# Recognizing a charged helical surface with an antibody Fv

A surface crowded with charges poses a difficult chemical problem: a binder must compensate the polar groups it removes from water while finding what little nonpolar surface is available. The site studied here, on a DUF4878 domain-containing protein from an unclassified Colwellia, mixed acids and bases across short helices and loops.

Target: MSEKQVATSFFNAIYNEKDIDKAIALSSADFKKEIEKYHTASNVARRLFNMSFDSVSLHTSAKKKQILDNYNIQVTMMIQFTGKRDGNSYKDYKKILLIKNKDQWLVDKLVED

Starting Fv: VH: QVQLQQSDAELVKPGASVKISCKASGYDSNDYLMHWVKQKPEQGLEWIGYIYPDDGDTKYNEKFKGKATLTADKSSSTAYMQLNSLTSEDSAVYFCKMGSYRYWGQGTTLTVSS VL: DIVMTQSQKFMSTSLGNRVSVTCKASQNIYDNVAWFQQKPGQSPKTLIYSASRRYSGVPDRFTGSGSGTDFTLTINNVQSEDLAEYFCQQYEEIPLTFGGGTKLEIK

Predicted starting complex, target first:
């Protein structure tokens, strides 16, 4: 899976599928631990991301690729959320870091602005 | 299929220690918290603590600090709970549990008898 | 610590009836409650999480409702295999805490 596919699959698992196990599988070791402590996808959305939707459409945008060494590549990516809450449409954004461990892209952390 | 296979029932003397095992299969056990729970017929269910097997990080219920020690062997997907300085009050069924609500082991009965 | 209270320790019903098991938290826990079924001599089995979400493989006659402090497990069309003890558990914060249980029997 590409870094874009991993990022969209991760947030789709949290917000649309409500499948925390799928989100954990797409996460780095450090991020898995953080997510698991929230117990459910809804808690991750509410407590970790401070952002709630009834449903959401996901679009990837600007990314910055950084090659750290032969085995460590990372991408910072902006994800746009277009979603509904109480019948109204809202847009929001999150910046995330993805890392590539050998052959697999993983969500590593939420990047603060 | 997720399975949590616990070690066999134990009959031990007061003052001894026991180590209960919980072997996980059917999922990547290093990615999930393993909880431990005590059940006595008249006292219900009590949470003992959890361990994150990947790095060994633990949290304990204050009631069980000094009584219980949680460890894990991530290469064998096995979590352990050691109970020290056993008394008759430690006689119970002990469960491992994947996450806060997902799956329960079959239980290990501990009997502490003079 | 968050206290989980199941005010009814024992309930009696007939096959095919609808029963409701209640659980009250000592403080707001949002929807961070699970319901377990435990038959004699067996380990608990997860029925409900997030107050109302049915766990995999659980019959749809089991439903959960409530939020905040007041939670209900409802069993519709009670079957003979539903004779068990039912526990609520909160996971808003550690230590995880459990209700005292409600034993269901069919008269």
């Amino acid at each position: 899976m590409s870094e874009k596919q991993v990022a969209t699959s991760f947030f789709n698992a949290i917000y649309n599928e409500k499948d925390i196990d799928k989100a954990i599988a797409l996460s780095s070791a450090d991020f898995k631990k953080e997510i698991e402590k929230y117990h459910t996808a809804s808690n991750v959305a509410r407590r970790l991301f401070n952002m709630s939707f009834d449903s959401v459409s996901l679009h990837t945008s600007a990314k910055k690729k950084q090659i750290l060494d032969n085995y460590n590549i990372q991408v910072t990516m902006m994800i746009q959320f277009t979603g509904k809450r109480d019948g109204n449409s809202y847009k929001d954004y999150k910046k995330i870091l993805l890392i590539k461990n050998k052959d697999q892209w993983l969500v590593d952390k939420l990047v603060e602005d | 299929q997720v399975q949590l296979q616990q070690s066999d029932a134990e009959l031990v003397k007061p003052g001894a220690s026991v180590k209960i095992s919980c072997k996980a299969s059917g999922y990547d056990s290093n990615d999930y918290l393993m909880h431990w729970v005590k059940q006595k017929p008249e006292q219900g269910l009590e949470w003992i603590g959890y361990i994150y097997p990947d790095d060994g990080d633990t949290k304990y219920n204050e009631k069980f600090k000094g009584k219980a020690t949680l460890t894990a062997d991530k290469s064998s997907s096995t979590a352990y709970m050691q109970l020290n300085s056993l008394t008759s009050e430690d006689s119970a069924v002990y469960f491992c549990k994947m996450g806060s609500y997902r799956y329960w082991g079959q239980g290990t009965t501990l009997t502490v008898s003079s | 610590d968050i206290v989980m209270t199941q005010s009814q320790k024992f309930m009696s019903t007939s096959l095919g009836n609808r029963v409701s098991v209640t659980c009250k938290a000592s403080q707001n826990i949002y929807d961070n409650v699970a319901w377990f079924q435990q038959k004699p001599g067996q380990s608990p089995k997860t029925l409900i999480y997030s107050a109302s979400r049915r766990y995999s493989g659980v019959p749809d006659r089991f439903t959960g409702s409530g939020s905040g402090t007041d939670f209900t497990l409802t069993i519709n069309n009670v079957q003979s295999e539903d004779l068990a003890e039912y526990f609520c558990q909160q996971y808003e914060e550690i230590p995880l805490t459990f209700g005292g249980g409600t034993k269901l029997e069919i008269k």

All structures and binding effects described here, however plausible, were predicted rather than measured. Numbering is sequential along each chain. Antibody residues are marked heavy or light, and unmarked residues belong to the target.

## 1. Heavy CDR-H2

Heavy Tyr52→Pro was predicted to weaken binding greatly. The tyrosine had rested against Lys33 and hydrogen-bonded to its backbone, whereas the mutant had no reliable pose. Proline lacks both ring surface of that size and a hydroxyl, and may also have distorted the loop.

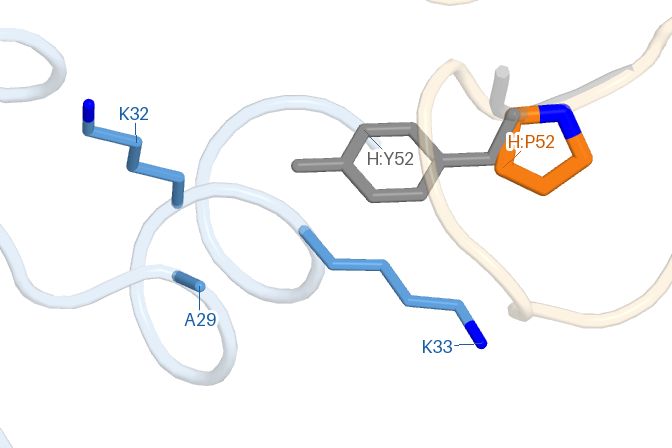
Heavy Tyr52→Pro laid onto the earlier pose near Ala29, Lys32 and Lys33, with the old side chain gray, the new one orange and target residues blue. Dashes in these pictures mark polar contacts in a single prediction; the text counts only contacts that most of the models share.

## 2. Heavy CDR-H3 and the light framework

With heavy Gly99→Lys and light Tyr49→Gln, predicted affinity decreased sharply. The original residues had only grazed Glu36 and Thr40, respectively. The mutant could not be placed reliably, and such faint contacts did not explain the loss.

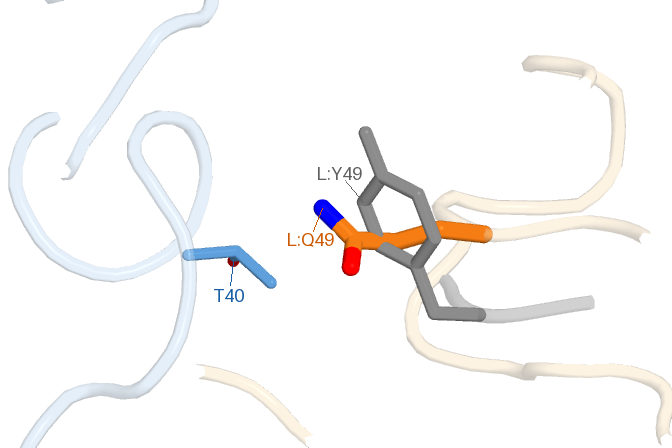
Light Tyr49→Gln near Thr40.

## 3. Heavy CDR-H2 and CDR-H3

A mutant combining heavy Asp55→Val, Gly99→Tyr and Tyr101→Asn was predicted to bind worse. The salt bridge from heavy Asp55 to Lys33 disappeared, as did the contacts of heavy Tyr101 with His39 and Thr40. The Fv adopted a different pose, with heavy Tyr99 against Tyr71 and Lys102, perhaps because its former anchors were gone.

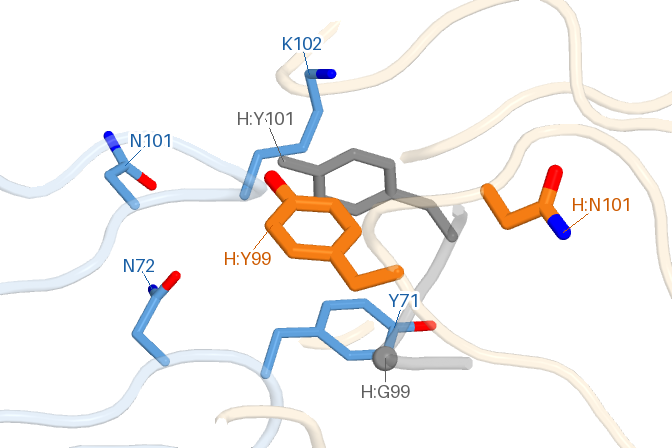
Heavy Gly99→Tyr and Tyr101→Asn near Tyr71, Asn72, Asn101 and Lys102, with the old binder laid onto the new pose.

## 4. Light CDR-L3

Light Tyr91→Leu and Glu92→Asp were together predicted to strengthen binding, and the mutant became the running best. Light Leu91 kept the packing on Thr40, while its backbone hydrogen bond moved from His39 to Asn43. Light Glu92 had paired only with Arg47; the aspartate paired with Arg46 too, and its backbone bonded to Asn43 and Arg47. The smaller side chains may have let the loop settle against this helix.

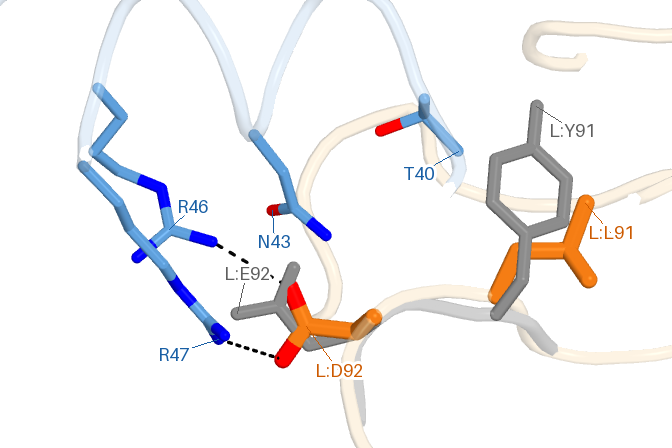
Light Tyr91→Leu and Glu92→Asp near Thr40, Asn43, Arg46 and Arg47, with the old binder laid onto the new pose.

## 5. Light CDR-L1

Light Tyr30→Gln left predicted affinity essentially unchanged and was not kept. Glutamine lay against Arg46 as tyrosine had, and added a hydrogen bond. An exposed bond of this kind may merely replace one with water.

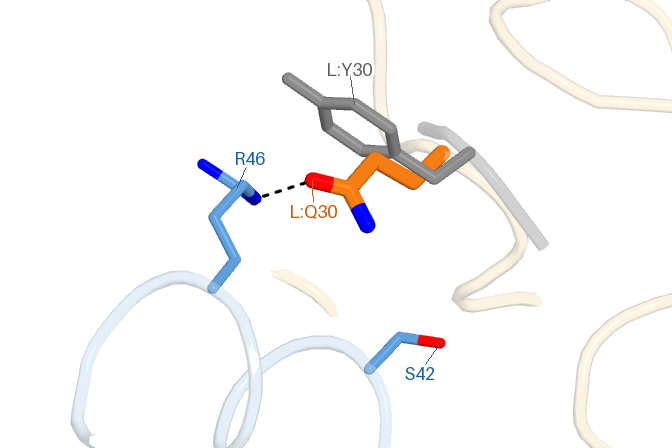
Light Tyr30→Gln near Ser42 and Arg46.

## 6. Light CDR-L3

The predicted effect of light Ile94→Glu was positive, making this the running best. Isoleucine had scarcely reached His39, whereas glutamate hydrogen-bonded to it. A carboxylate is a good partner for an imidazole NH, which probably accounted for the gain.

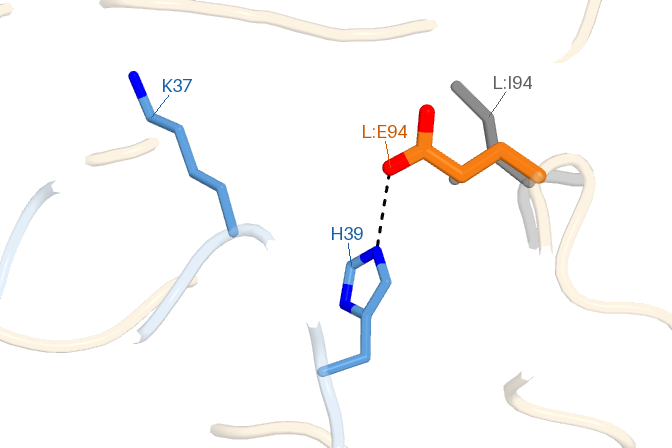
Light Ile94→Glu near Lys37 and His39.

## 7. Heavy CDR-H3, light CDR-L1 and CDR-L3

Heavy Ser100→Trp with light Asn32→Gly and Glu93→Thr was predicted to weaken binding. Tryptophan added packing on Ile20 but gave up serine's hydrogen bond to the His39 backbone. Glycine lost asparagine's bonds to Thr40 and Asn43, while light position 93 remained peripheral. The added bulk apparently did not repay the lost polar contacts.

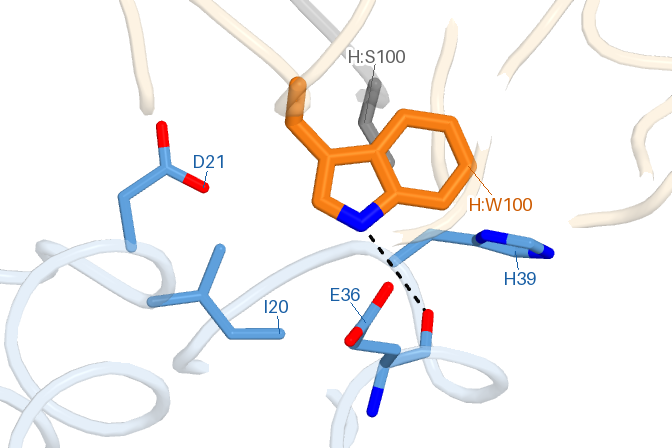
Heavy Ser100→Trp near Ile20, Asp21, Glu36 and His39.

## 8. Light CDR-L3

For light Glu93→Asn, the predicted effect was neutral, and the running best stood. Both residues only brushed Arg47, so removing the charge broke no steady salt bridge.

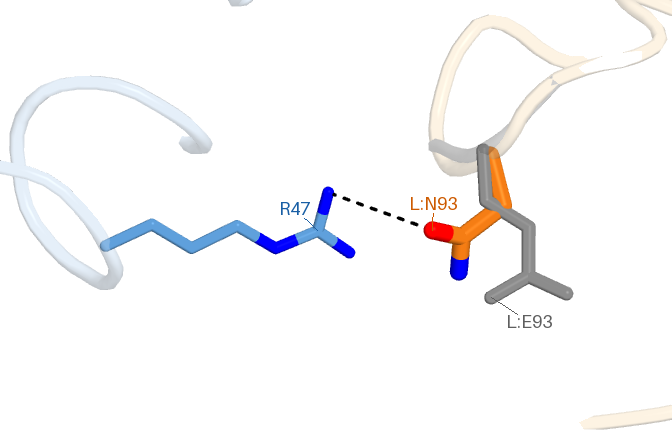
Light Glu93→Asn near Arg47.

## 9. Heavy CDR-H2 and light CDR-L2

Predicted affinity decreased steeply with heavy Tyr50→Thr, heavy Asp55→Glu and light Ser50→Glu. Heavy Thr50 lost the contact with His39, while heavy Glu55 preserved the bridge to Lys33. Light Glu50 exchanged serine's bond to the Lys18 backbone for bonds to Ala41 and Ser42. Heavy Leu33 also lost its backbone bond to Glu36, suggesting that the new contacts came at the expense of the wider fit.

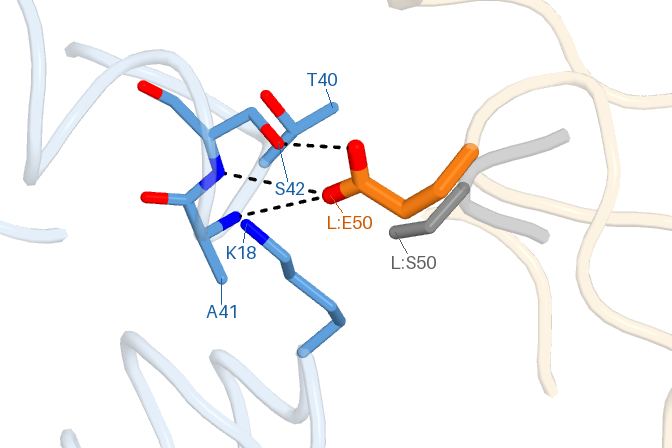
Light Ser50→Glu near Lys18, Thr40, Ala41 and Ser42.

## 10. Heavy CDR-H1 and CDR-H3

The mutant carrying heavy Ser29→Thr, Gly99→Leu and Arg102→Ser was predicted to bind better and became the running best. Heavy position 29 made no lasting contact before or after. Leucine lay against Asp21 and Ile24, which glycine had not reached. Serine replaced arginine's salt bridges to Asp19 and Asp21 with side-chain and backbone hydrogen bonds to Asp21. Closer packing may have outweighed the lost charge pairing, although no substitution was tested alone.

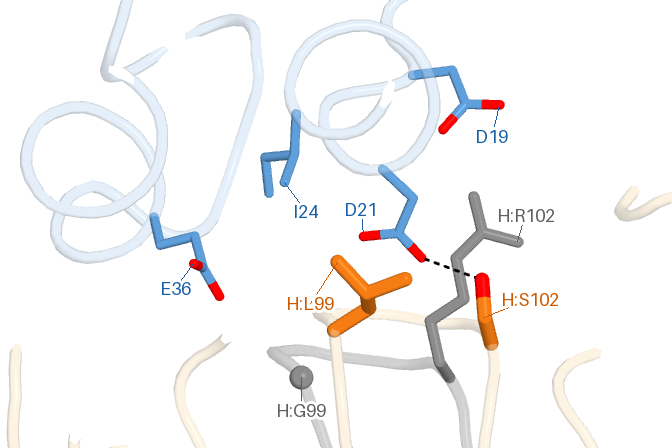
Heavy Arg102→Ser and Gly99→Leu near Asp19, Asp21, Ile24 and Glu36.

## 11. Heavy CDR-H2

Heavy Tyr50→Asp was predicted to bind about as well as the running best and was not adopted. By now the tyrosine only skimmed Lys37 and His39, and aspartate likewise skimmed His39, so little seemed to depend on the ring.

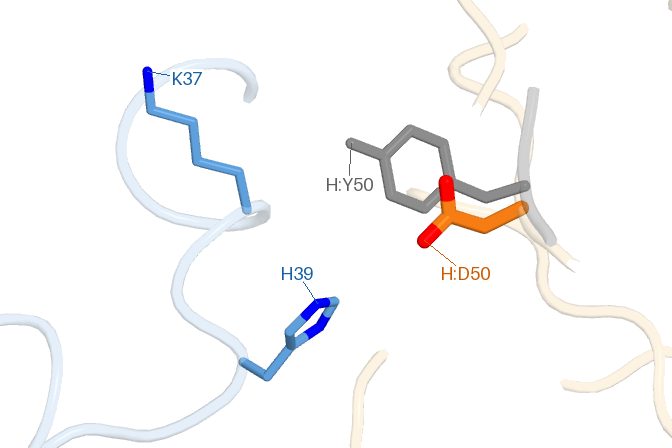
Heavy Tyr50→Asp near Lys37 and His39.

## 12. Heavy CDR-H3

Heavy Ser100→Arg and Ser102→Asp had a negative predicted effect. Arginine kept serine's bonds and added contacts with His39, but aspartate lost the bonds to Asp21, plausibly through repulsion between carboxylates. Heavy Leu99 and Tyr101 also lost their packing on Ile24 and Ile20, respectively.

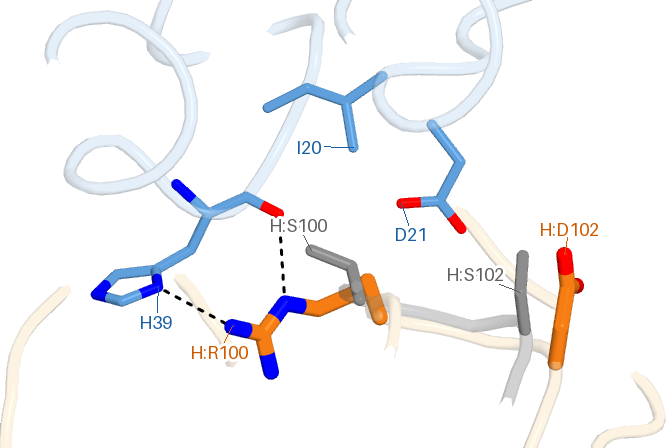
Heavy Ser100→Arg and Ser102→Asp near Ile20, Asp21 and His39.

## 13. Light CDR-L1 and framework

Light Asn32→Asp and Tyr49→Pro were predicted to weaken binding. Aspartate held on to Thr40 and gained a salt bridge to Arg46, but lost the bond to Asn43. In the running best, light Tyr49 lay against Lys18 and Asp19 and bonded to the Glu17 backbone. Proline did none of this, a loss the new bridge apparently could not offset.

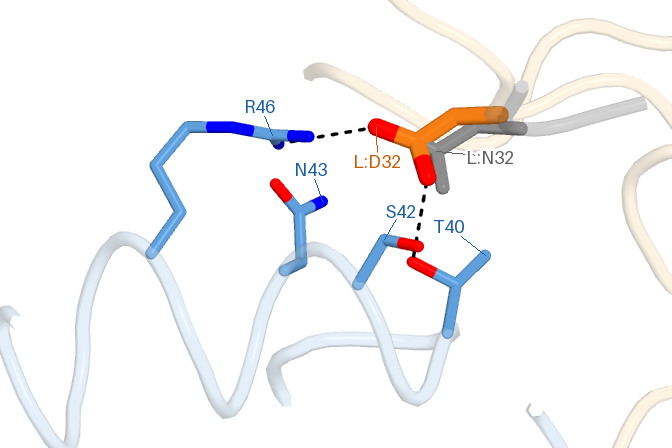
Light Asn32→Asp near Thr40, Ser42, Asn43 and Arg46.

## 14. Heavy CDR-H1 and CDR-H3, light CDR-L3

With heavy Leu33→Tyr, heavy Tyr101→Lys and light Leu96→Tyr, the Fv was predicted to bind far worse. Heavy Tyr33 extended its packing from Glu36 to Lys33 and Lys37, and light Tyr96 added a hydrogen bond to His39. Lysine formed salt bridges to Asp19 and Asp21 but lost tyrosine's packing on Ile20 and backbone bond to Asp21. Crowding by the new rings or the uncovering of Ile20 may have contributed, but the contacts did not explain so large a decline.

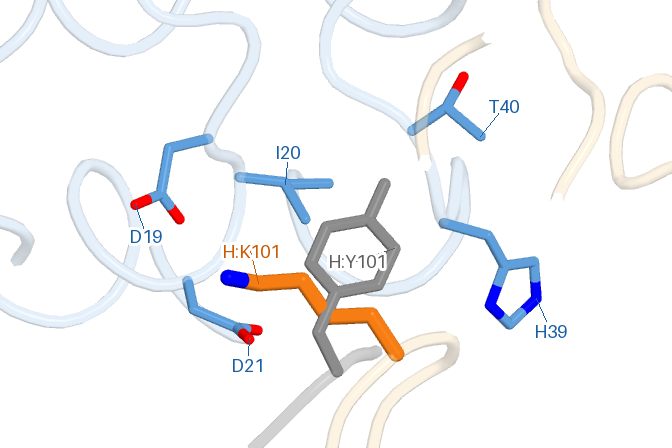
Heavy Tyr101→Lys near Asp19, Ile20, Asp21, His39 and Thr40.

## 15. Heavy CDR-H2, light framework and CDR-L3

Predicted affinity decreased with heavy Asp57→Leu, light Tyr49→Leu and light Asp92→Arg. Heavy Leu57 lost the salt bridges to Lys33 and Lys37, and light Leu49 made no lasting contact. Light Arg92 kept its backbone bonds but set a positive charge beside Arg47, where aspartate had paired with both arginines. Each substitution could have contributed.

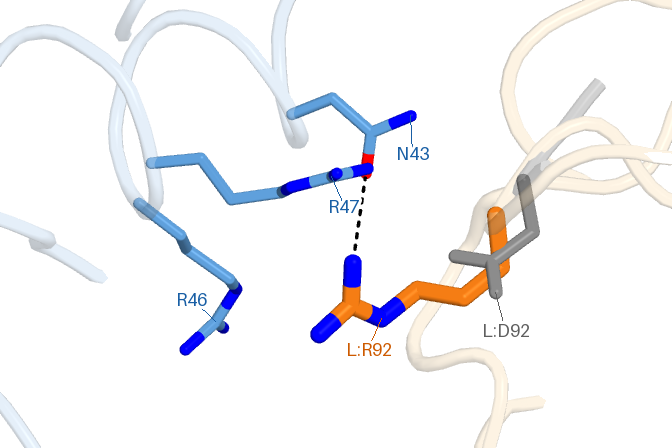
Light Asp92→Arg near Asn43, Arg46 and Arg47.

## 16. Heavy CDR-H1, CDR-H2 and CDR-H3

Heavy Asp31→Tyr, Asp57→Glu and Leu99→His together left predicted binding about the same and were not kept. Tyrosine replaced a salt bridge to Lys32 with packing, and glutamate preserved the bridges to Lys33 and Lys37. Histidine gave up Ile24 but hydrogen-bonded to Glu36. These exchanges may have roughly cancelled.

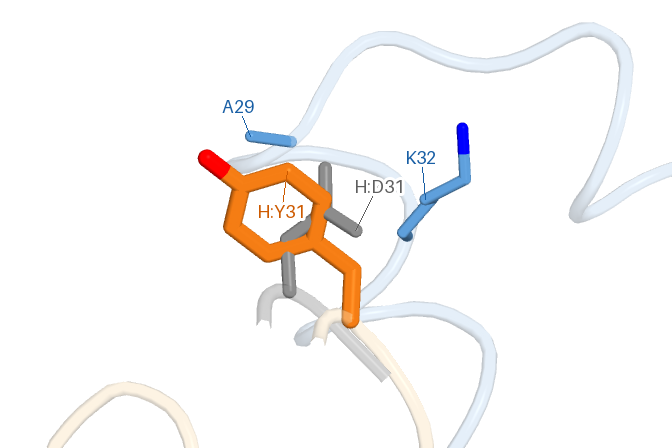
Heavy Asp31→Tyr near Ala29 and Lys32.

## What the target favored

The overall best was mutant 10, which was predicted to bind far better than the start, with a confidently modelled interface. It carried heavy Ser29→Thr, Gly99→Leu and Arg102→Ser, and light Tyr91→Leu, Glu92→Asp and Ile94→Glu.

Final Fv: VH: QVQLQQSDAELVKPGASVKISCKASGYDTNDYLMHWVKQKPEQGLEWIGYIYPDDGDTKYNEKFKGKATLTADKSSSTAYMQLNSLTSEDSAVYFCKMLSYSYWGQGTTLTVSS VL: DIVMTQSQKFMSTSLGNRVSVTCKASQNIYDNVAWFQQKPGQSPKTLIYSASRRYSGVPDRFTGSGSGTDFTLTINNVQSEDLAEYFCQQLDEEPLTFGGGTKLEIK

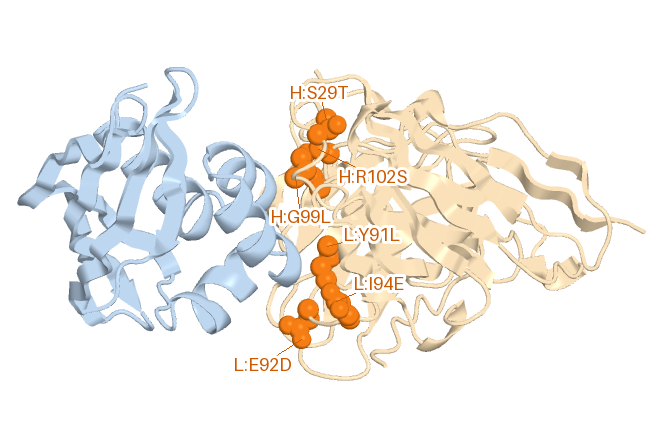
The final complex, with the target pale blue, the binder pale orange and side chains that differ from the start as orange spheres.

The predictions favored acids facing the target's basic clusters: light Asp92 at Arg46 and Arg47, and heavy Asp55 and an acid at heavy 57 toward Lys33 and Lys37. His39 favored a hydrogen-bond acceptor at light 94. Around Ile20, Asp21 and Ile24, the preferred arrangement combined packing from heavy Leu99 and Tyr101 with small, neutral serines at heavy 100 and 102. Light Leu91 and Asn32 suited Thr40 and Asn43, while tyrosines at heavy 52 and light 49 supplied both packing and bonds to the target backbone.

Light positions 30 and 93 and heavy position 50 tolerated the single substitutions tried. Although most of the evidence came from combined substitutions, the predictions argued against placing like charges beside Asp21 or Arg47, putting proline in place of a contacting tyrosine, or trading established packing and hydrogen bonds for extra bulk or a new salt bridge.